Mutating an antibody Fv against a bacterial DUF86 domain-containing protein

Target: MKDDRVYGQYIAERIARIERYTAAGEHAFYEDEKTQDAVLRNLQTLAESTQRLSEEIKQQYAVIDWRSISGFRNVVVHDYLGIDPRQIWRIVADDLPILKQVIHRMRRDLGAS

Starting Fv, numbered sequentially along each chain: VH: EVQLVESGGGLIQPGGSLRLSCAASGFTSHVNFESWVRQAPGKGLEWVSVIWDIGIISYADSVKGRFTISRDNSKNTLYLQMSSLRAEDTAVYYCARRDRISGIYWGQGTMVTVSS VL: DIQMTQSPFTLSASVGDRVTITCRASQSKLSFLNWYQQKPGKAPKLLIYAFSILSSGVPSRFSGSESGTDFTLTISSLQPEDFATYYCQQYYGYRMTFGQGTKVEIK

Predicted structure:
Amino acid sequence: MKDDRVYGQYIAERIARIERYTAAGEHAFYEDEKTQDAVLRNLQTLAESTQRLSEEIKQQYAVIDWRSISGFRNVVVHDYLGIDPRQIWRIVADDLPILKQVIHRMRRDLGAS
Amino acid sequence: EVQLVESGGGLIQPGGSLRLSCAASGFTSHVNFESWVRQAPGKGLEWVSVIWDIGIISYADSVKGRFTISRDNSKNTLYLQMSSLRAEDTAVYYCARRDRISGIYWGQGTMVTVSS
Amino acid sequence: DIQMTQSPFTLSASVGDRVTITCRASQSKLSFLNWYQQKPGKAPKLLIYAFSILSSGVPSRFSGSESGTDFTLTISSLQPEDFATYYCQQYYGYRMTFGQGTKVEIK
Repeated sequence: MKDDRVYGQYIAERIARIERYTAAGEHAFYEDEKTQDAVLRNLQTLAESTQRLSEEIKQQYAVIDWRSISGFRNVVVHDYLGIDPRQIWRIVADDLPILKQVIHRMRRDLGAS
Repeated sequence: EVQLVESGGGLIQPGGSLRLSCAASGFTSHVNFESWVRQAPGKGLEWVSVIWDIGIISYADSVKGRFTISRDNSKNTLYLQMSSLRAEDTAVYYCARRDRISGIYWGQGTMVTVSS
Repeated sequence: DIQMTQSPFTLSASVGDRVTITCRASQSKLSFLNWYQQKPGKAPKLLIYAFSILSSGVPSRFSGSESGTDFTLTISSLQPEDFATYYCQQYYGYRMTFGQGTKVEIK
């Protein structure tokens, strides 16, 4: 429970960073490889933090697909093959908003108690 | 285009058995859960059962021990085996599926009537 | 299971009205909350998921909010196609429950 508060805070901070980095929108994201790398790095560290959340929290929030989020950690960036920035953008656009709502609620509940 | 199609409903006497099927097609993303939800005539929605992608199964207390949810991945089909049916099981039965990305999809339902 | 008590049970309103429907959770620990619209003879349609996120294609006049154990669906300006029954649904762990429903009728 104490560890959940710490990792919840870290996850929230990484989401906020990703939102700032992607604020210029989808097309700008596709044209900016430095931003793509920064977002990917933050997704990977975010995913590692979600693995540190307790089993109790993960069971409580089973509607979050924790396995899929953990998989962000294993995304491989190949200098010669590249990574499709559309794959990264789908995570940002589709997965992060749901996780953000759940993390916000989790942090309120943990902070309030 | 994503689609869920229920089948197997009908008229059955109390104590009887039926198996409902829900065939899924057009889904490209990973499933989070699949569920059966029923609605008695003129009544609200009632959750019946769920199977989660990690294999965990839950049942509403009203059907526990009488209904069994299962999935055949090779046919992309969800099942509800109903036994020891009672008049209060009379309802439209919907299947619902939540994908990882976008939300919850529903079939159009199949009617089960339990009457002598 | 967490009980969801929905109010009002029936609501009469005119086109253009602001409509508010409330679900109260029996406990504060629910994990996820959705809102559905259902018209007679049709399957439920997802309006809002994760408390306040609009489902794809849902008009912006629909919104969801929360305060404590109260969860609210608001229709800012009711349209003719919005006369329907509305349900909240919560998840906690591996289980889920629905509210009793709110029927929105023409005044």

All structures and binding changes here are computed from predicted interfaces, not measured.

1. Heavy-chain isoleucine 101 to valine, with light-chain serine 28 to threonine. Ile101 grazes target Asp94 and Ile98, and Ser28's backbone hydrogen-bonds to target Arg105. The prediction places this variant level with the starting design, which stays. Val101 only brushes Asp94 and Thr28 loses the hydrogen bond, suggesting that neither original contact contributes much.

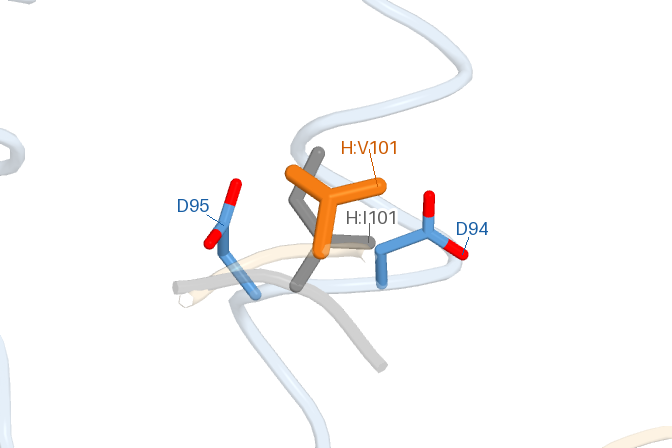
Heavy-chain isoleucine 101 to valine near target Asp94 and Asp95, with the old side chain gray, the new one orange and the target blue. Dashes in these pictures mark polar contacts in a single prediction; some don't hold up in repeat predictions, and the text doesn't count them.

2. Heavy-chain isoleucine 101 to leucine, with light-chain leucine 30 to isoleucine. Ile101 sits loosely against the target, and Leu30 skims target Arg105. This variant is a stronger predicted binder and becomes the best design so far. Leu101 packs against target Ile64, Asp65, Ile69 and Asp95, and heavy-chain Asn32 now meets Asp65, although light-chain Ser28 loses its hydrogen bond. Ile30 still only skims Arg105. Leucine branches farther from the backbone, which may help it reach the target's isoleucines, but neither mutation is tested alone.

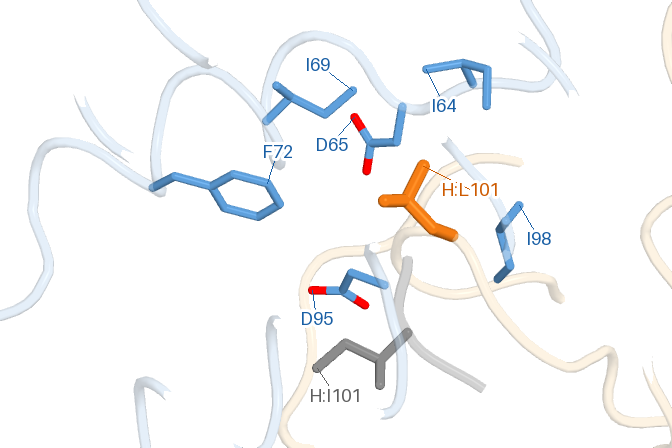
Heavy-chain isoleucine 101 to leucine, old binder overlaid on the new pose, with target Ile64, Asp65, Ile69 and Asp95.

3. Light-chain serine 31 to glutamate and isoleucine 53 to leucine. Ser31 hydrogen-bonds to the backbone of target Gln60 and rests on Tyr61, while Ile53 covers target Pro97, Ile98 and Gln101. This pair is expected to bind far more weakly than the best design so far. Leu53 keeps those contacts. Glu31 merely leans on Gln60, and light-chain Tyr92 and Gly93 lose their hold on that residue. Glutamate is the likelier culprit, since it cannot donate serine's hydrogen bond.

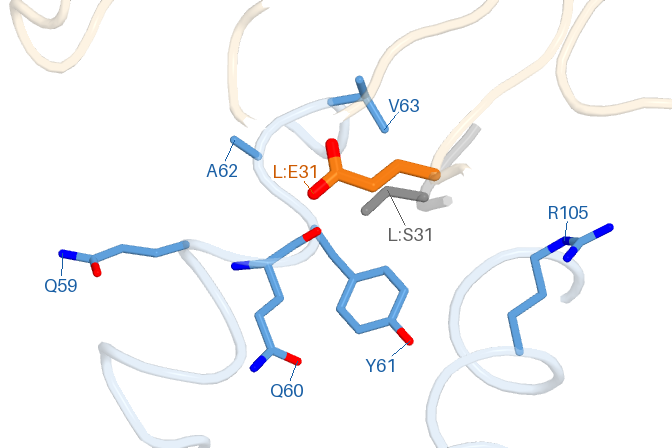
Light-chain serine 31 to glutamate, with target Gln60, Tyr61 and their neighbors.

4. Light-chain serine 28 to asparagine and isoleucine 53 to valine. Ser28 now only grazes target Arg105, and Ile53 lies across target Pro97, Ile98 and Gln101. The computed verdict is neutral, so neither mutation is kept. Asn28 makes no lasting contact, and Val53 gives up Gln101 but holds Pro97 and Ile98. That hydrophobic pair is probably what matters here.

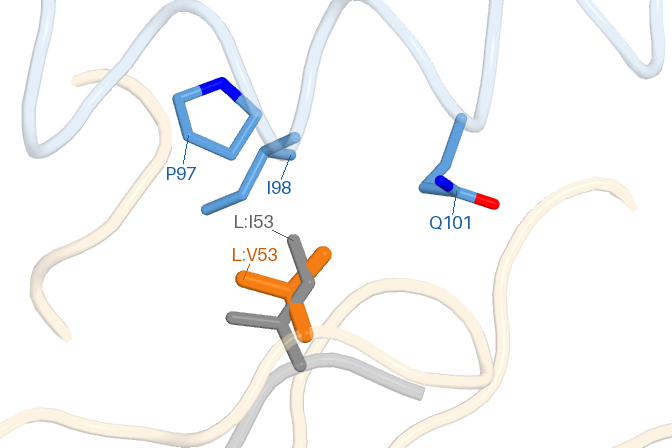
Light-chain isoleucine 53 to valine, with target Pro97, Ile98 and Gln101.

5. Heavy-chain arginine 100 to tyrosine, with light-chain isoleucine 53 to glutamine. Arg100 forms a salt bridge with target Asp95, and Ile53 covers the target's Pro97 patch. The model puts this variant far below the best design so far. Tyr100 lies against target Ile64 and Asp65, which heavy-chain Leu101 no longer contacts, and polar Gln53 just brushes Gln101. Losing the charge pair, the hydrophobic packing or both could explain the drop.

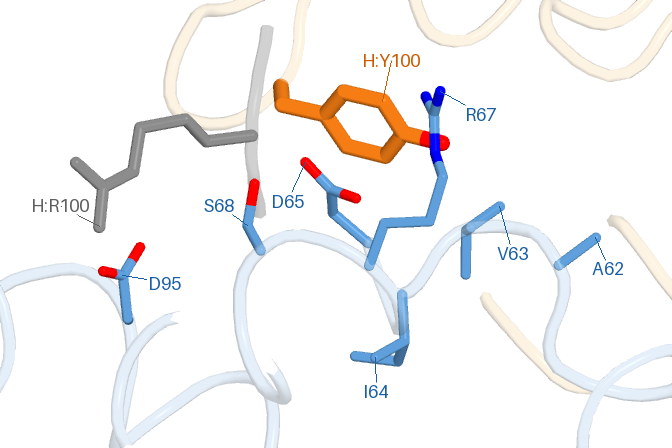
Heavy-chain arginine 100 to tyrosine, with target Ile64, Asp65 and Asp95.

6. Heavy-chain serine 102 to asparagine, with light-chain serine 52 to glycine. The serines lightly touch target Ile98 and Gln101, respectively. Predicted binding is about the same, and the best design so far stands. Asn102 packs on Ile98 while Gly52 has no steady contact. Both positions look peripheral, though small effects could be cancelling.

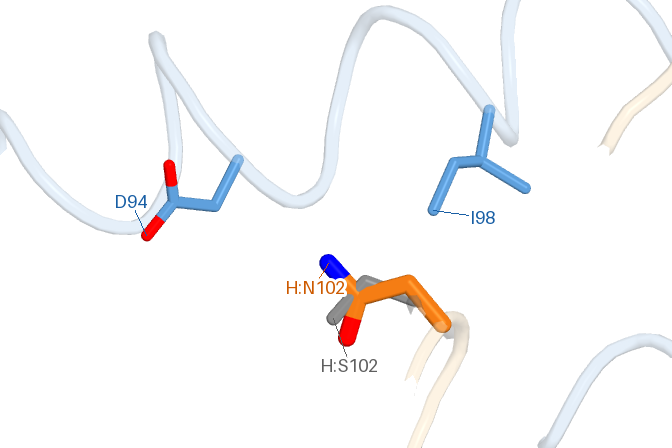
Heavy-chain serine 102 to asparagine, with target Asp94 and Ile98.

7. Heavy-chain asparagine 32 to glycine, with light-chain lysine 29 to aspartate. Asn32 rests on target Asp65, and Lys29 grazes target Gln60 and Asp109. This variant is predicted to bind much more weakly than the best design so far. Gly32 hardly reaches Asp65, Asp29 only brushes Gln60, and light-chain Ala50 comes off target Ile98. Glycine may loosen the heavy-chain loop, and the charge reversal may be unwelcome near Asp109.

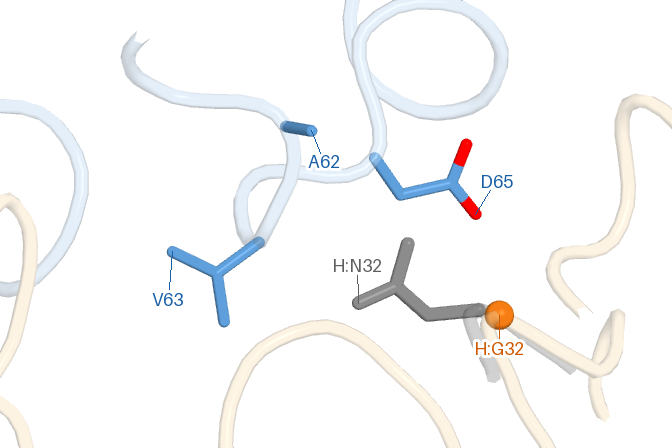
Heavy-chain asparagine 32 to glycine, with target Ala62, Val63 and Asp65.

8. Light-chain isoleucine 53 to histidine and tyrosine 92 to glutamine. Ile53 spans target Pro97, Ile98 and Gln101, and Tyr92 packs against target Gln60. The predicted verdict is unfavorable. His53 retains only Pro97, and Gln92 makes just glancing contact with Gln60. Both mutations thin out the packing, which a new hydrogen bond from light-chain Ser52 to Gln101 apparently cannot offset.

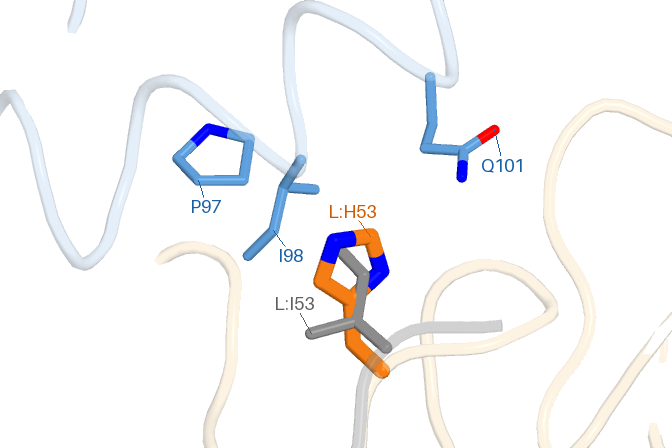
Light-chain isoleucine 53 to histidine, with target Pro97, Ile98 and Gln101.

9. Heavy-chain arginine 98 to threonine, with light-chain serine 31 to aspartate. Arg98 packs on target Val63 and hydrogen-bonds to its backbone, while Ser31 bonds to the backbone of target Gln60. Modelled binding falls far below the best design so far. Thr98 loses the target, Asp31 only skims Gln60, and light-chain Phe32 and Ala50 slip off target Ile98. Heavy-chain Asn32 and Arg100 gain polar contacts, but these seemingly cannot replace the lost backbone bonds. As with glutamate, an acid at 31 removes the donor, though Thr98 may share the blame.

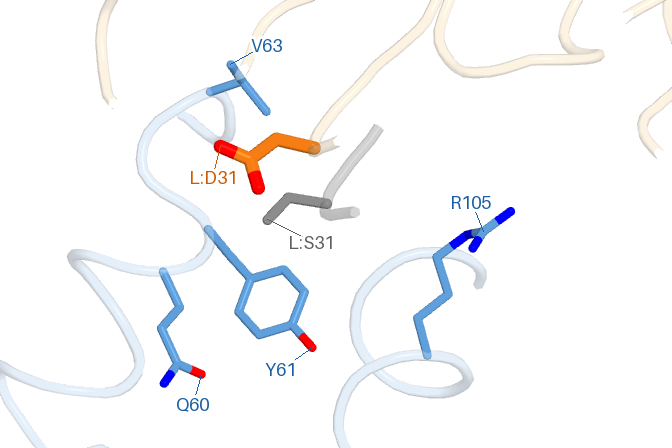
Light-chain serine 31 to aspartate, with target Gln60, Tyr61, Val63 and Arg105.

10. Heavy-chain leucine 101 to phenylalanine, with light-chain glycine 93 to leucine. Leu101 sits against target Ile64, Asp65, Ile69 and Asp95, and Gly93 makes a backbone-to-backbone hydrogen bond with target Gln60. The result is a much weaker predicted binder than the best design so far. Phe101 keeps most of leucine's contacts and adds Ile98. Leu93 packs on target Gln59 and Gln60 but loses the hydrogen bond, perhaps because that geometry needs glycine. The ring may also fit poorly despite its contacts.

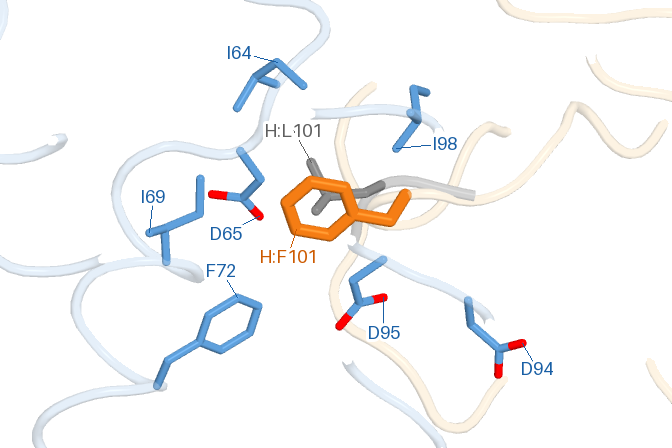
Heavy-chain leucine 101 to phenylalanine, with target Ile64, Ile69, Asp95 and Ile98.

11. Heavy-chain leucine 101 to tyrosine, with light-chain isoleucine 53 to methionine. Leu101 reaches target Ile64 and Ile69, and Ile53 covers target Pro97, Ile98 and Gln101. This variant is computed to bind more weakly than the best design so far. Tyr101 leaves the isoleucines to pack on target Asp94 and Asp95, hydrogen-bonding to the latter. Met53 keeps the same contacts as the tolerated valine, so the hydrophobic packing lost at 101 is the likelier cause.

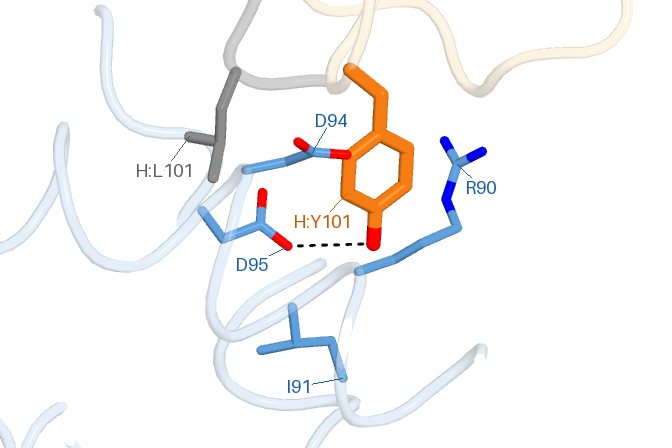
Heavy-chain leucine 101 to tyrosine, old binder overlaid on the new pose, with target Arg90, Ile91, Asp94 and Asp95.

12. Heavy-chain asparagine 32 to lysine, with light-chain alanine 50 to tryptophan. Asn32 lies against target Asp65, and Ala50 against target Ile98 and Gln101. The computed verdict is strongly unfavorable. The model cannot place this variant on the target reliably, so contacts offer no explanation. Tryptophan may simply not fit where alanine already touches the target, but lysine could contribute too.

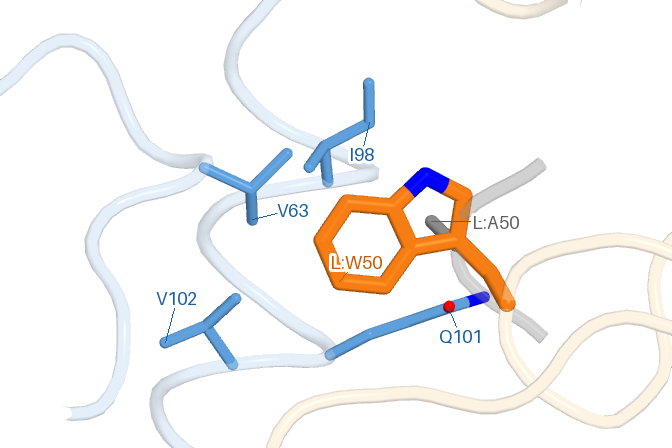
Light-chain alanine 50 to tryptophan in an uncertain pose, with target Val63, Ile98, Gln101 and Val102.

13. Heavy-chain isoleucine 104 to phenylalanine, with light-chain phenylalanine 51 to tryptophan. Ile104 has no steady contact with the target, and Phe51 packs on target Arg105. The prediction places this variant above the best design so far, and both mutations carry forward. Trp51 keeps Arg105 and extends over Gln101 and Val102, while heavy-chain Asn32 gains a hydrogen bond to the backbone of target Val63. The larger ring plausibly helps by covering more of the helix. Phe104 stays off the target, though it could act indirectly.

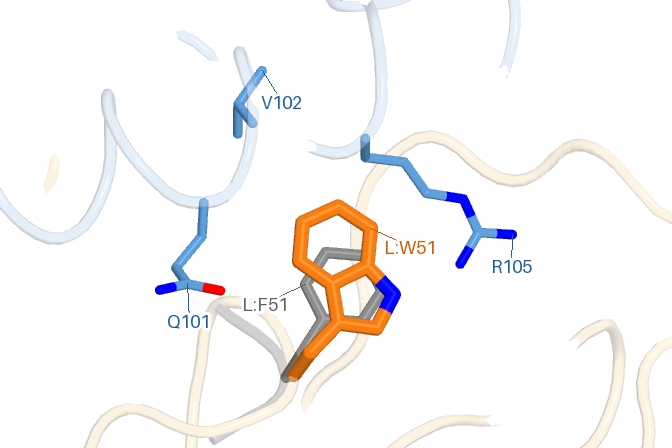
Light-chain phenylalanine 51 to tryptophan, with target Gln101, Val102 and Arg105.

14. Light-chain phenylalanine 32 to tyrosine and leucine 33 to phenylalanine. Phe32 nestles against target Val63, Ile98 and Val102, while Leu33 makes no lasting target contact. This variant is a stronger predicted binder and takes over as the best design so far. Tyr32 keeps the same partners, and Phe33 stays off the target. Heavy-chain Ser102 picks up target Asp94 as Leu101 lets go of Asp65. These contacts do not really explain the gain, which might come from a subtle reshaping of the loop.

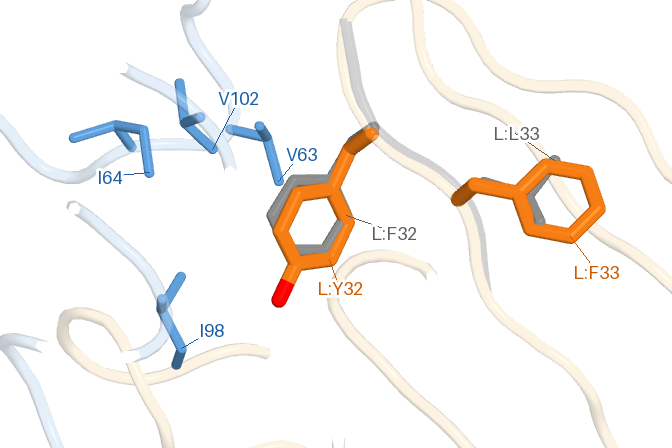
Light-chain phenylalanine 32 to tyrosine and leucine 33 to phenylalanine, with target Val63, Ile64, Ile98 and Val102.

15. Heavy-chain histidine 30 to glycine and phenylalanine 33 to tryptophan. His30 packs on target Arg67, and Phe33 grazes target Val63. This pair is expected to bind far more weakly than the best design so far. Neither new residue holds the target. Heavy-chain Asn32 loses its bond to Val63, Leu101 comes off target Ile69, and heavy-chain Asp53 ends up near the like-charged target Asp65. Such scattered changes suggest that the heavy chain sits differently, and either mutation could be responsible.

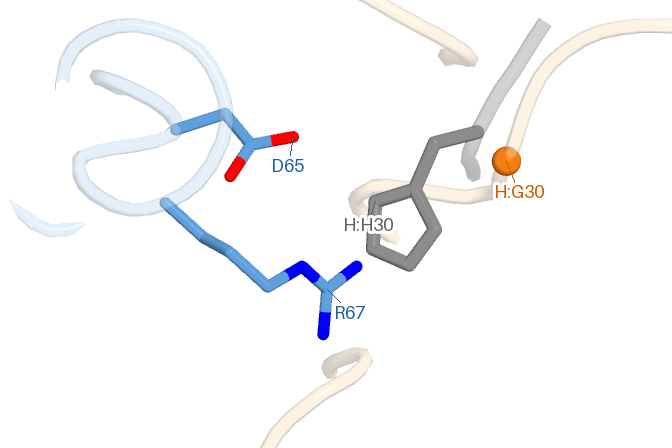
Heavy-chain histidine 30 to glycine, with target Asp65 and Arg67.

The best design overall is variant 14, with a confidently modelled interface and far better predicted binding than the start. It carries heavy-chain Leu101 and Phe104, plus light-chain Ile30, Tyr32, Phe33 and Trp51.

Final Fv: VH: EVQLVESGGGLIQPGGSLRLSCAASGFTSHVNFESWVRQAPGKGLEWVSVIWDIGIISYADSVKGRFTISRDNSKNTLYLQMSSLRAEDTAVYYCARRDRLSGFYWGQGTMVTVSS VL: DIQMTQSPFTLSASVGDRVTITCRASQSKISYFNWYQQKPGKAPKLLIYAWSILSSGVPSRFSGSESGTDFTLTISSLQPEDFATYYCQQYYGYRMTFGQGTKVEIK

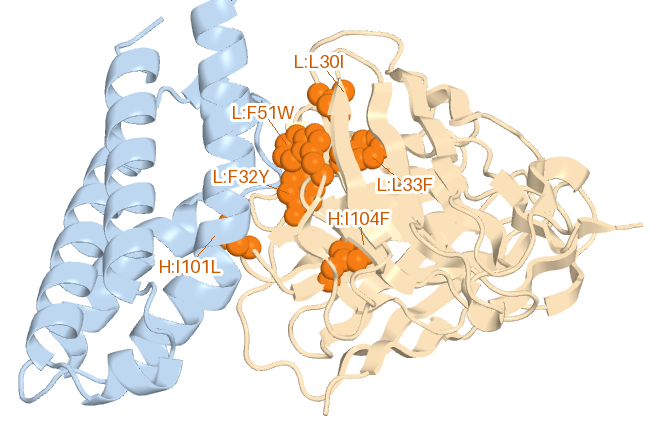
The final complex, with the target pale blue, the binder pale orange and the side chains that differ from the start as orange spheres.

So what does this target want? With the caveat that every mutation comes paired with another, the predictions favor hydrophobic side chains shaped to its exposed nonpolar surface. That means leucine at heavy-chain 101 for target Ile64 and Ile69, an aromatic at light-chain 32 for Val63, Ile98 and Val102, and tryptophan at light-chain 51 beside Arg105. Light-chain 53 does best as isoleucine or valine over Pro97 and Ile98, with a small alanine at 50.

They also favor keeping the hydrogen bonds to the target's loop backbone, from light-chain Ser31 and Gly93 to Gln60 and from heavy-chain Arg98 and Asn32 to Val63. Salt bridges surround this core: heavy-chain Arg100 with target Asp95, heavy-chain Asp53 with Arg67, and light-chain Glu66 with Arg105 and Arg108, though only the first is probed by mutation.

The predictions argue against acids at light-chain 29 or 31, polar residues at light-chain 53, bulk at light-chain 50 or 93, aromatics at heavy-chain 101, and glycine at heavy-chain 30 or 32.